Substitutions in a nanobody against a Nonlabens STAS/SEC14 domain-containing protein

The target was a STAS/SEC14 domain-containing protein from Nonlabens.

Target sequence: MKELRYYDLGYSEVFIFENYLINQIKEGEIVTVDHAQVLKAMINKHFSNRKMIYIGNRVHSYSVNPLVYLKVAEIDNLLGIGIVANSEIKQSTANYEKQFSAKPFKIFSNMNEAIVWATEQISLWT

Starting nanobody sequence: QWQLVESGGGLVQAGGSLRLSCTASGFPVSNHLTGWYRQTAGNEREWVAFISHLGFIKYADSVKGRFTISRDNAKNTVYLQMNSLKPEDTAVYYCATTVGRRESTNSWGQGTPVTVSS

Structure prediction before any mutation:
């Protein structure tokens, strides 16, 4: 798409692309079911009737209430979750969270790998 | 009110470099997502690179590795360093700052033309 769709939610920034979104959560946040509900609404608005991938750009330290993953599982057009984490500590935290996800959950050291993976997952569903 | 002024465009040979500047007045550029877009004749504007309020940077695939976006908060300016320029980079380049929190709208500059000759 020619124009970038973008949201500054205060607690995160969300960048909307054709078949994936990138979410960058602010330092020190605690991600709750309420945050997941906002994300679900955003996915319904921008990805209605097509499959999509969520990419979390984990530049900052934050925590996720595991109950979030139950809400995320309700999102039928969400094919998977990619987490970009640039340190061993952030990767270890993401690996711990992976056990709570019913959706495919993959961890990457850089954003380019995550986007390639997202594009591949989308093409398997066309 | 809110104004954006692009500068730095011109004619350059393939393989050359240019640096574009986008200077904002009326608001601090650091509080908003700012992007560079380009438009060729007969086509829609397309985004090229952006830098977000919190410093997230992304490039279009066609320019990745050749272009660099940066921000100087003291000068209230966003730059696009364009290296290894190709004839297909010929376009009018615009900067835009995203306003609004729920659904973004852009405030646009006037554009700066770039021509890359072979």
């Amino acid at each position: 798409m020619k124009e970038l769709r973008y949201y500054d939610l205060g607690y995160s920034e969300v960048f909307i692309f054709e078949n994936y979104l990138i979410n960058q959560i602010k330092e020190g946040e605690i991600v709750t079911v309420d945050h997941a509900q906002v994300l679900k609404a955003m996915i319904n608005k921008h990805f209605s009737n097509r499959k999509m991938i969520y990419i979390g750009n984990r530049v900052h330290s934050y925590s996720v209430n595991p109950l979030v993953y139950l809400k995320v599982a309700e999102i039928d057009n969400l094919l998977g979750i990619g987490i970009v984490a640039n340190s061993e500590i952030k990767q270890s935290t993401a690996n711990y969270e992976k056990q709570f996800s019913a959706k495919p959950f993959k961890i990457f050291s850089n954003m380019n790998e995550a986007i390639v993976w997202a594009t591949e997952q989308i093409s398997l569903w066309t | 009110q809110w104004q954006l002024v692009e500068s730095g465009g011109g004619l350059v040979q393939a393989g050359g470099s240019l640096r574009l500047s986008c200077t904002a007045s009326g608001f601090p550029v650091s509080n908003h997502l700012t992007g560079w877009y380009r438009q060729t004749a007969g086509n829609e504007r397309e985004w090229v690179a952006f830098i977000s309020h919190l410093g997230f940077i992304k490039y279009a695939d066609s320019v990745k590795g050749r272009f660099t976006i940066s921000r100087d908060n003291a000068k209230n300016t966003v730059y696009l360093q364009m290296n290894s320029l190709k004839p297909e980079d010929t376009a009018v380049y615009y900067c835009a700052t995203t306003v609004g929190r729920r659904e973004s709208t852009n405030s646009w500059g006037q554009g700066t033309p770039v021509t890359v000759s072979s």

Every structure and binding outcome described here was computed, not measured.

(1) Per the model, Leu33→Phe probably lowered affinity relative to the starting design, the first baseline. Binder Leu33, in CDR1 (numbering is sequential along each chain), had rested against target Leu4, Tyr6 and Phe15. The mutant could not be placed on the target with confidence, which suggested that this hydrophobic patch had too little room for an aromatic ring.

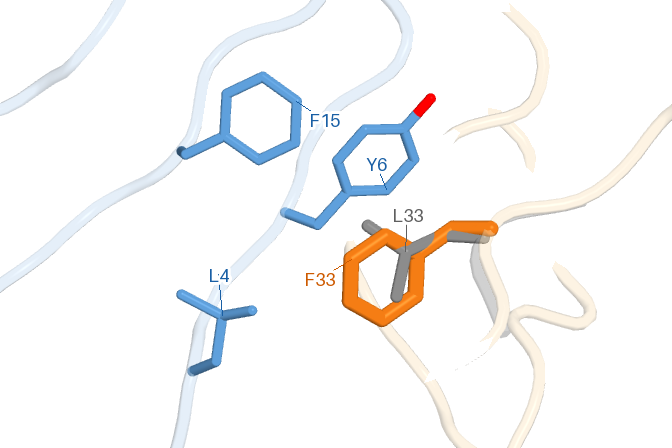
Leu33→Phe, with the old side chain in gray, the new one in orange, and target Leu4, Tyr6 and Phe15 in blue. Throughout, dashed lines are the polar contacts of just the one model drawn; the text goes by what most predictions agree on, which may be fewer bonds.

(2) Leu33→Ile, the model indicated, probably impaired recognition of the target. Again no reliable binding arrangement emerged. Isoleucine matches leucine in size but branches closer to the backbone, so the patch formed by target Leu4, Tyr6 and Phe15 appeared sensitive to shape as well as bulk. Leu33 stayed in the binder.

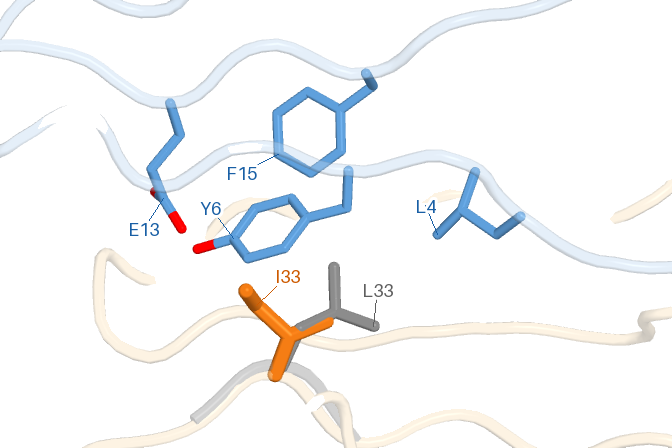
Leu33→Ile, laid onto the baseline pose beside target Leu4, Tyr6, Glu13 and Phe15.

(3) With Ser104→Phe in CDR3, the predicted interaction was undermined. The serine had only grazed target Tyr6, yet replacing it left the binder's placement uncertain. A large ring may have crowded this part of the loop or changed its conformation, and the substitution was dropped.

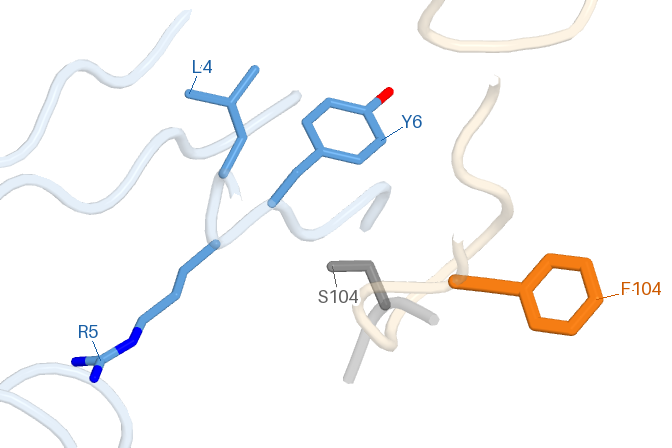
Ser104→Phe, with target Leu4, Arg5 and Tyr6.

(4) Versus the baseline, the Leu54→Lys mutant was predicted to be the weaker binder. In CDR2, Leu54 had lain against target Glu13 and hydrogen-bonded to it through the binder's backbone. Although a lysine might seem a natural partner for glutamate, the mutant gave no dependable complex and was set aside. Leucine's nonpolar contact may have been worth more here than a complementary charge.

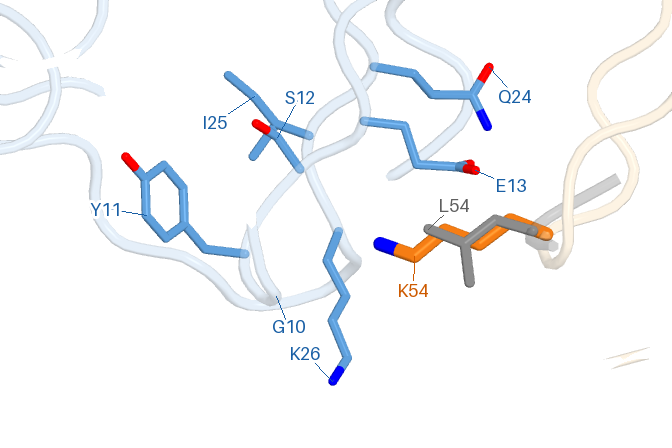
Leu54→Lys, laid onto the baseline pose near target Ser12, Glu13, Gln24 and Lys26.

(5) Carrying His53→Arg/Thr98→Ser, the nanobody was predicted to be a far stronger binder, and it became the baseline. In CDR2, His53 had made only marginal contact with target Tyr6, Asp8 and Glu13. Arginine formed a salt bridge with target Asp8 and hydrogen-bonded to the backbone of target Gly10, while its own backbone bonded to target Glu13. Neighboring binder Leu54 gained contact with target Ser12 and a backbone hydrogen bond to target Gln24. In CDR3, position 98 touched target Tyr6 both before and after. The contacts pointed to arginine reaching into an acidic patch, but this mutant alone could not separate the two substitutions.

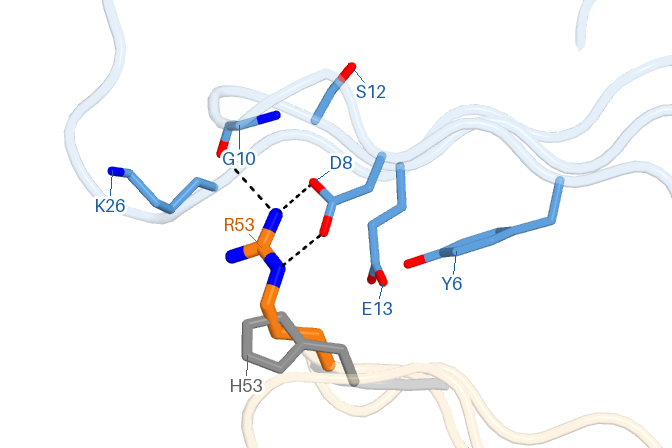
His53→Arg, with target Tyr6, Asp8, Gly10 and Glu13.

(6) The next mutant carried Arg53→Leu, and the computed verdict was destabilizing for binding. Leucine kept the backbone hydrogen bond to target Glu13 and leaned on that residue, but a nonpolar side chain could reproduce neither the salt bridge to target Asp8 nor the bond to target Gly10. Other contacts also lapsed, including binder Leu33 with target Phe15. Arginine was retained.

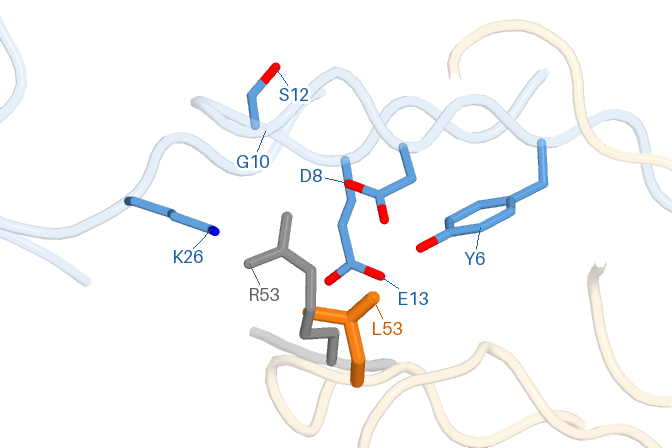
Arg53→Leu, with target Asp8, Gly10, Ser12 and Glu13.

(7) Per the model, Phe56→Ser/Ser98→Phe probably lowered affinity for the target. In CDR2, Phe56 had spanned target Phe15, Ile22, Asn57 and Met111, whereas serine reached only Phe15. Binder Phe98 added contact with target Leu4 alongside Tyr6, and some framework contacts appeared, but binder Ser104 lost a backbone hydrogen bond with target Tyr6. Removing a ring from a largely hydrophobic surface was a plausible cost, though neither substitution was tested alone. Neither was kept.

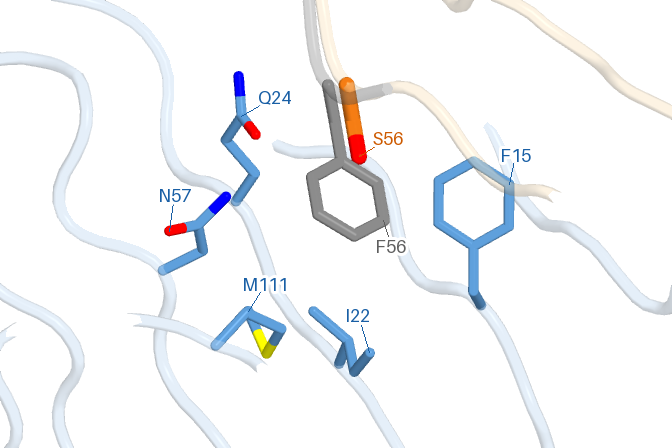
Phe56→Ser, with target Phe15, Ile22, Gln24, Asn57 and Met111.

(8) In the model, Arg53→Lys/Leu54→Ile probably impaired recognition of the target. Lysine preserved the salt bridge with target Asp8 but missed the backbone of target Gly10. Isoleucine touched only target Gln24, where leucine had contacted target Ser12, Glu13 and Lys26 and made backbone hydrogen bonds to Glu13 and Gln24. Both substitutions were chemically conservative, yet each position shed interactions, so either could have been responsible. The baseline stood.

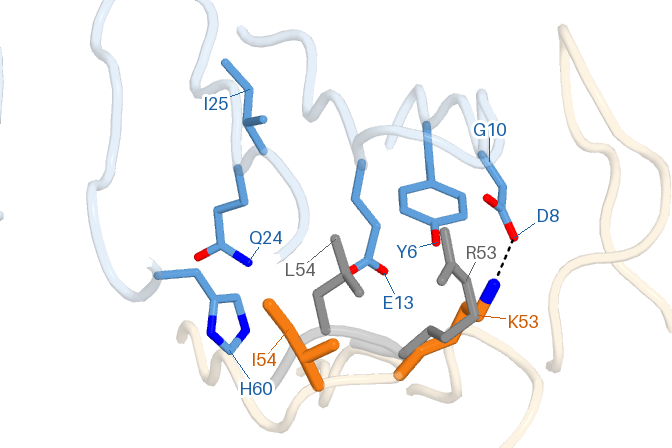
Arg53→Lys/Leu54→Ile, with target Asp8, Gly10, Glu13 and Gln24.

(9) Due to Arg53→Phe/Phe56→Thr, the modelled interaction was severely undermined. The pair removed both the charged partner of target Asp8 and the ring that had covered target Phe15 and Ile22, and no trustworthy complex was obtained. This agreed with the earlier losses at these CDR2 positions without showing which mattered more, and both substitutions were discarded.

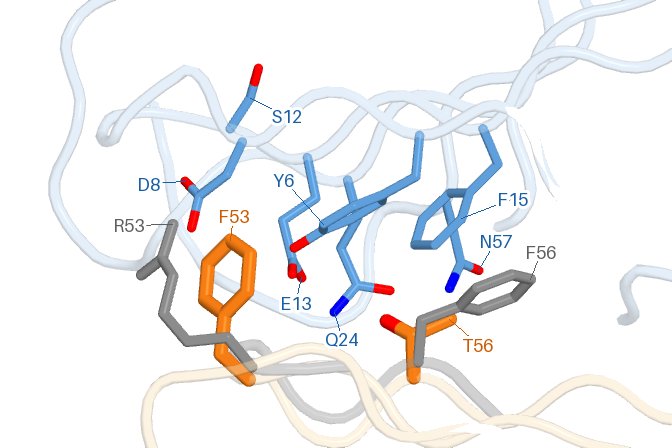
Arg53→Phe/Phe56→Thr, laid onto the baseline pose near target Asp8, Glu13, Phe15 and Asn57.

(10) Against the baseline, the Leu54→Arg/Arg102→Trp mutant was computed to be much the weaker binder. Binder Arg54 took up a hydrogen bond to the backbone of target Gly10 while binder Arg53 lost its own, as though the adjacent arginines competed. Leucine's contacts with target Ser12, Gln24 and Lys26 also vanished. In CDR3, Trp102 gained a backbone hydrogen bond with target Asp8 and lay against target Leu9 and Val38. The damage therefore seemed likelier to lie in CDR2, although the tryptophan could not be cleared, and neither was carried forward.

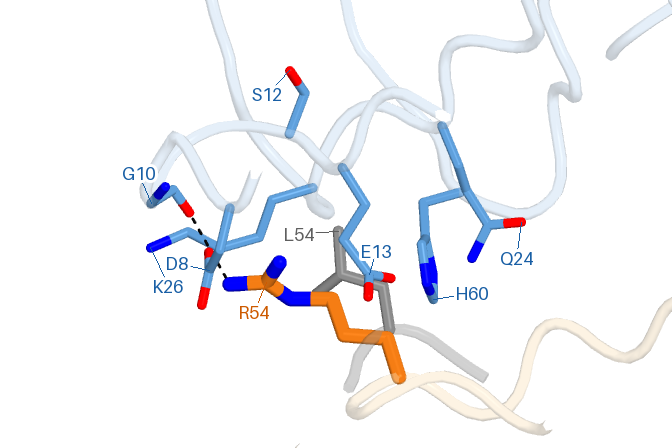
Leu54→Arg, with target Gly10, Ser12, Glu13, Gln24 and Lys26.

(11) Carrying Leu54→His, the nanobody was expected to bind more weakly than the baseline. Histidine retained only the contact with target Glu13, and binder Arg53 again lost its bond to target Gly10. New contacts from binder Trp47 and Phe50 to target Phe17 evidently did not compensate. Leucine was kept, and it may have helped to seat the neighboring arginine.

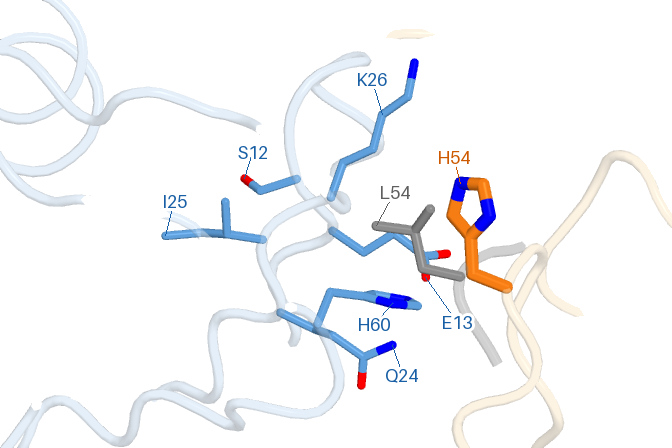
Leu54→His, with target Ser12, Glu13, Gln24 and Lys26.

(12) For the Arg102→Gly mutant, the predicted verdict was stabilizing for binding, and it became the baseline. This CDR3 arginine had merely brushed target residues Tyr6 through Leu9 and Val38. Glycine instead made a backbone-to-backbone hydrogen bond with target Asp8, which lies in a strand. Shedding a long, little-used side chain may have let the loop settle against that strand. Tryptophan had made the same bond in mutant 10, however, so the bond itself did not require glycine.

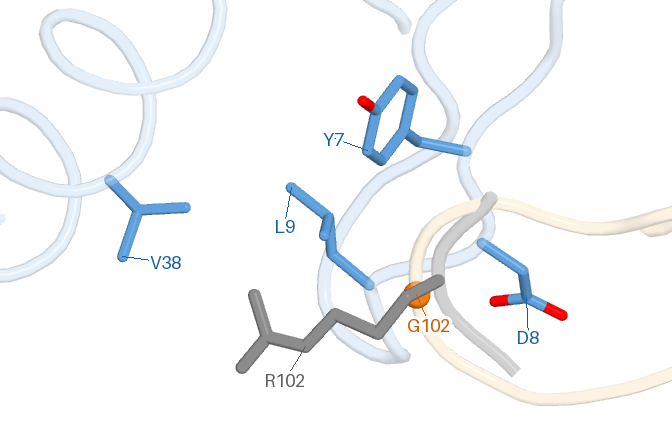
Arg102→Gly, with target Tyr7, Asp8, Leu9 and Val38.

(13) Per the model, Ser104→Gly probably boosted affinity for the target, and this mutant became the baseline. The serine had hydrogen-bonded to the backbone of target Tyr6, whereas glycine made no persistent contact. The rest of CDR3 rearranged: binder Gly100 now paired backbone to backbone with target Asp8, and binder Arg101 and Gly102 did so with target Tyr6. Added flexibility apparently allowed a better alignment along the strand, outweighing lost contacts such as binder Phe56 with target Met111 and binder Ser98 with target Tyr6.

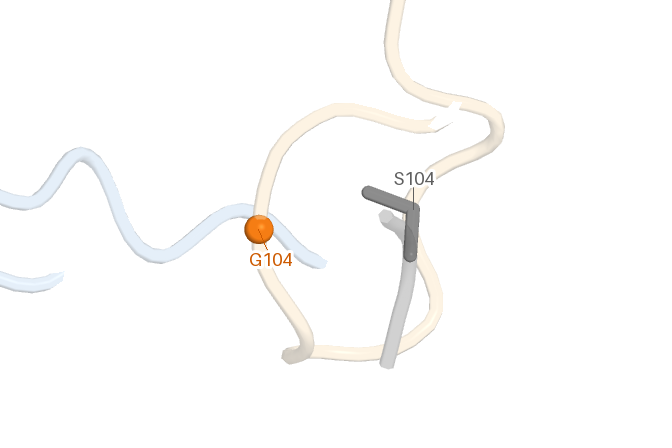
Ser104→Gly, with the previous binder laid onto the new pose and no target residue near enough to draw.

(14) Gly100→Val, according to the model, probably impaired recognition of the target severely. Valine lost the backbone bond with target Asp8, and binder Arg101 lost its bond with target Tyr6, although binder Glu103 gained one to target Tyr7. A β-branched residue allows far fewer backbone conformations than glycine and may have prevented the loop from following the strand. Glycine stayed.

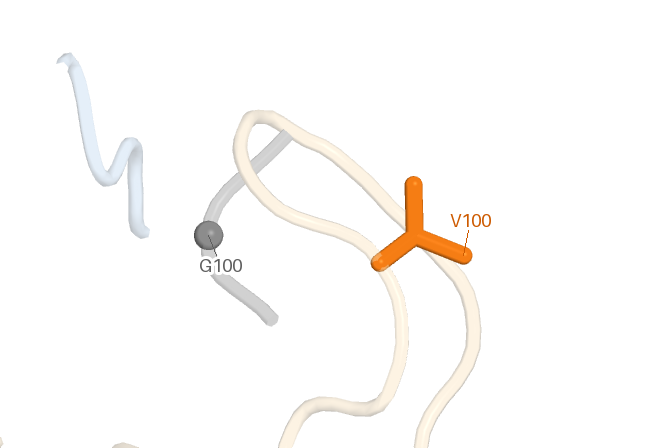
Gly100→Val, with the previous binder laid onto the new pose and no target residue near enough to draw.

(15) Versus the baseline, the Arg53→His mutant was predicted to be by far the weaker binder. Restoring the starting residue preserved the backbone bond to target Glu13 but gave up the salt bridge with target Asp8 and the bond to target Gly10. Because binder Ser98 remained, this mutant isolated position 53 and supported arginine as a major source of the gain in mutant 5. The reversion was not kept.

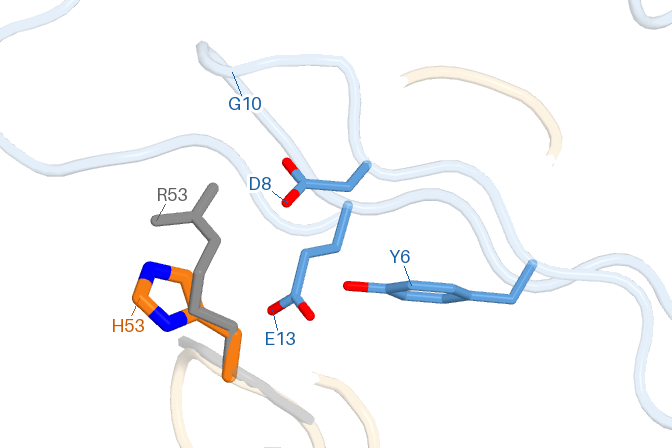
Arg53→His, with target Tyr6, Asp8, Gly10 and Glu13.

(16) With Leu54→Glu/Lys58→Asp, the computed interaction was greatly undermined. In CDR2, Leu54 had sat against target Glu13 and Lys26, and Lys58 against target Phe17 and Ile22. The mutant had no well-defined position on the target and was dropped. Glutamate may have been repelled by target Glu13, and aspartate lacks lysine's long hydrocarbon stem, but the two effects could not be separated.

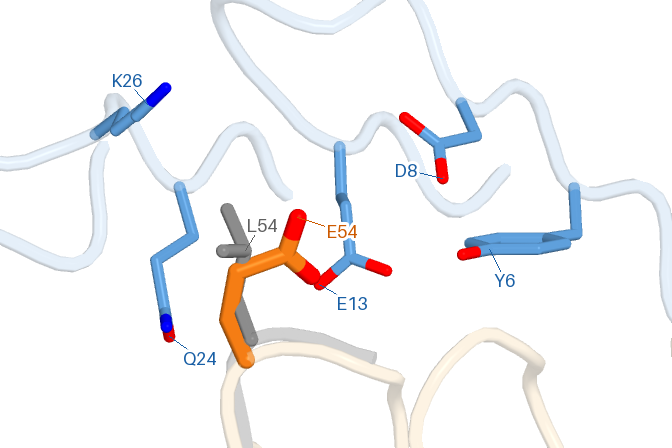
Leu54→Glu, laid onto the baseline pose near target Asp8, Glu13, Gln24 and Lys26.

(17) Carrying Ser52→Lys, the nanobody was predicted to be a far weaker binder than the baseline. This small CDR2 residue had hydrogen-bonded to target Glu13 while tucked against target Phe15. With lysine, no convincing complex emerged, perhaps because the space was too tight for a long side chain despite its favorable charge. Serine was retained.

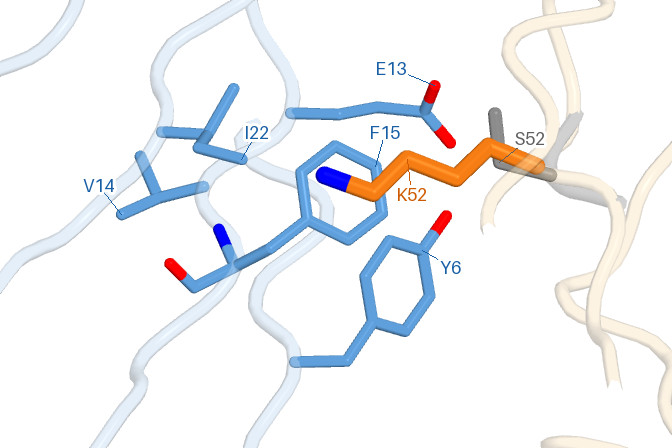
Ser52→Lys, laid onto the baseline pose near target Tyr6, Glu13, Phe15 and Ile22.

The best design overall was mutant 13, which carried His53→Arg/Thr98→Ser/Arg102→Gly/Ser104→Gly. It ranked far above the start in predicted binding, and its interface was modelled with moderate confidence.

Final nanobody sequence: QWQLVESGGGLVQAGGSLRLSCTASGFPVSNHLTGWYRQTAGNEREWVAFISRLGFIKYADSVKGRFTISRDNAKNTVYLQMNSLKPEDTAVYYCATSVGRGEGTNSWGQGTPVTVSS

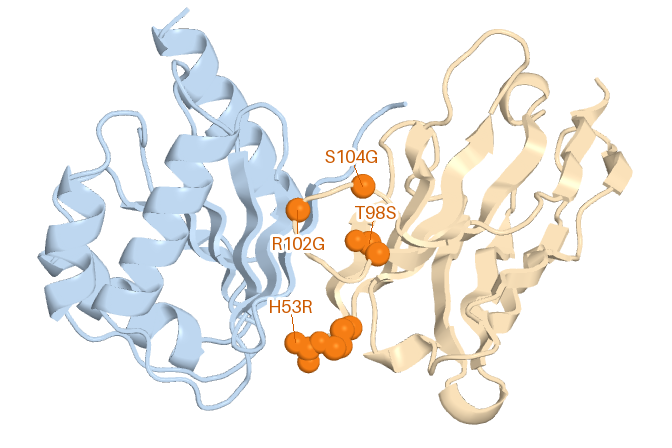
The whole final complex, with the target in pale blue, the binder in pale orange and the side chains that differ from the start as orange spheres.

The predictions favored a binder that covered the hydrophobic face of the target's strands and adjoining loops. Binder Leu33, Phe50, Phe56 and Lys58 together lay over target Leu4, Tyr6, Phe15, Phe17 and Ile22. Leucine was preferred at 33, while support for an aromatic ring at 56 and a long side chain at 58 came only from double mutants. Binder Phe50 and the framework contacts with target Met1, Lys2 and Asn112 were never probed, and Thr98→Ser was never tested alone.

Around target Asp8 and Glu13, the predictions favored a small hydrogen-bonding serine at binder position 52, leucine at 54, and arginine at 53, the only residue tried there that engaged both target Asp8 and Gly10. In CDR3 they favored glycine at 100, 102 and 104, with the loop's backbone bonding to the target strand at Tyr6 and Asp8. They argued against bulky side chains at binder positions 100 and 104, against assuming that isoleucine can stand in for leucine, and against adding positive charge at 52 or 54 merely because acidic target residues lay nearby.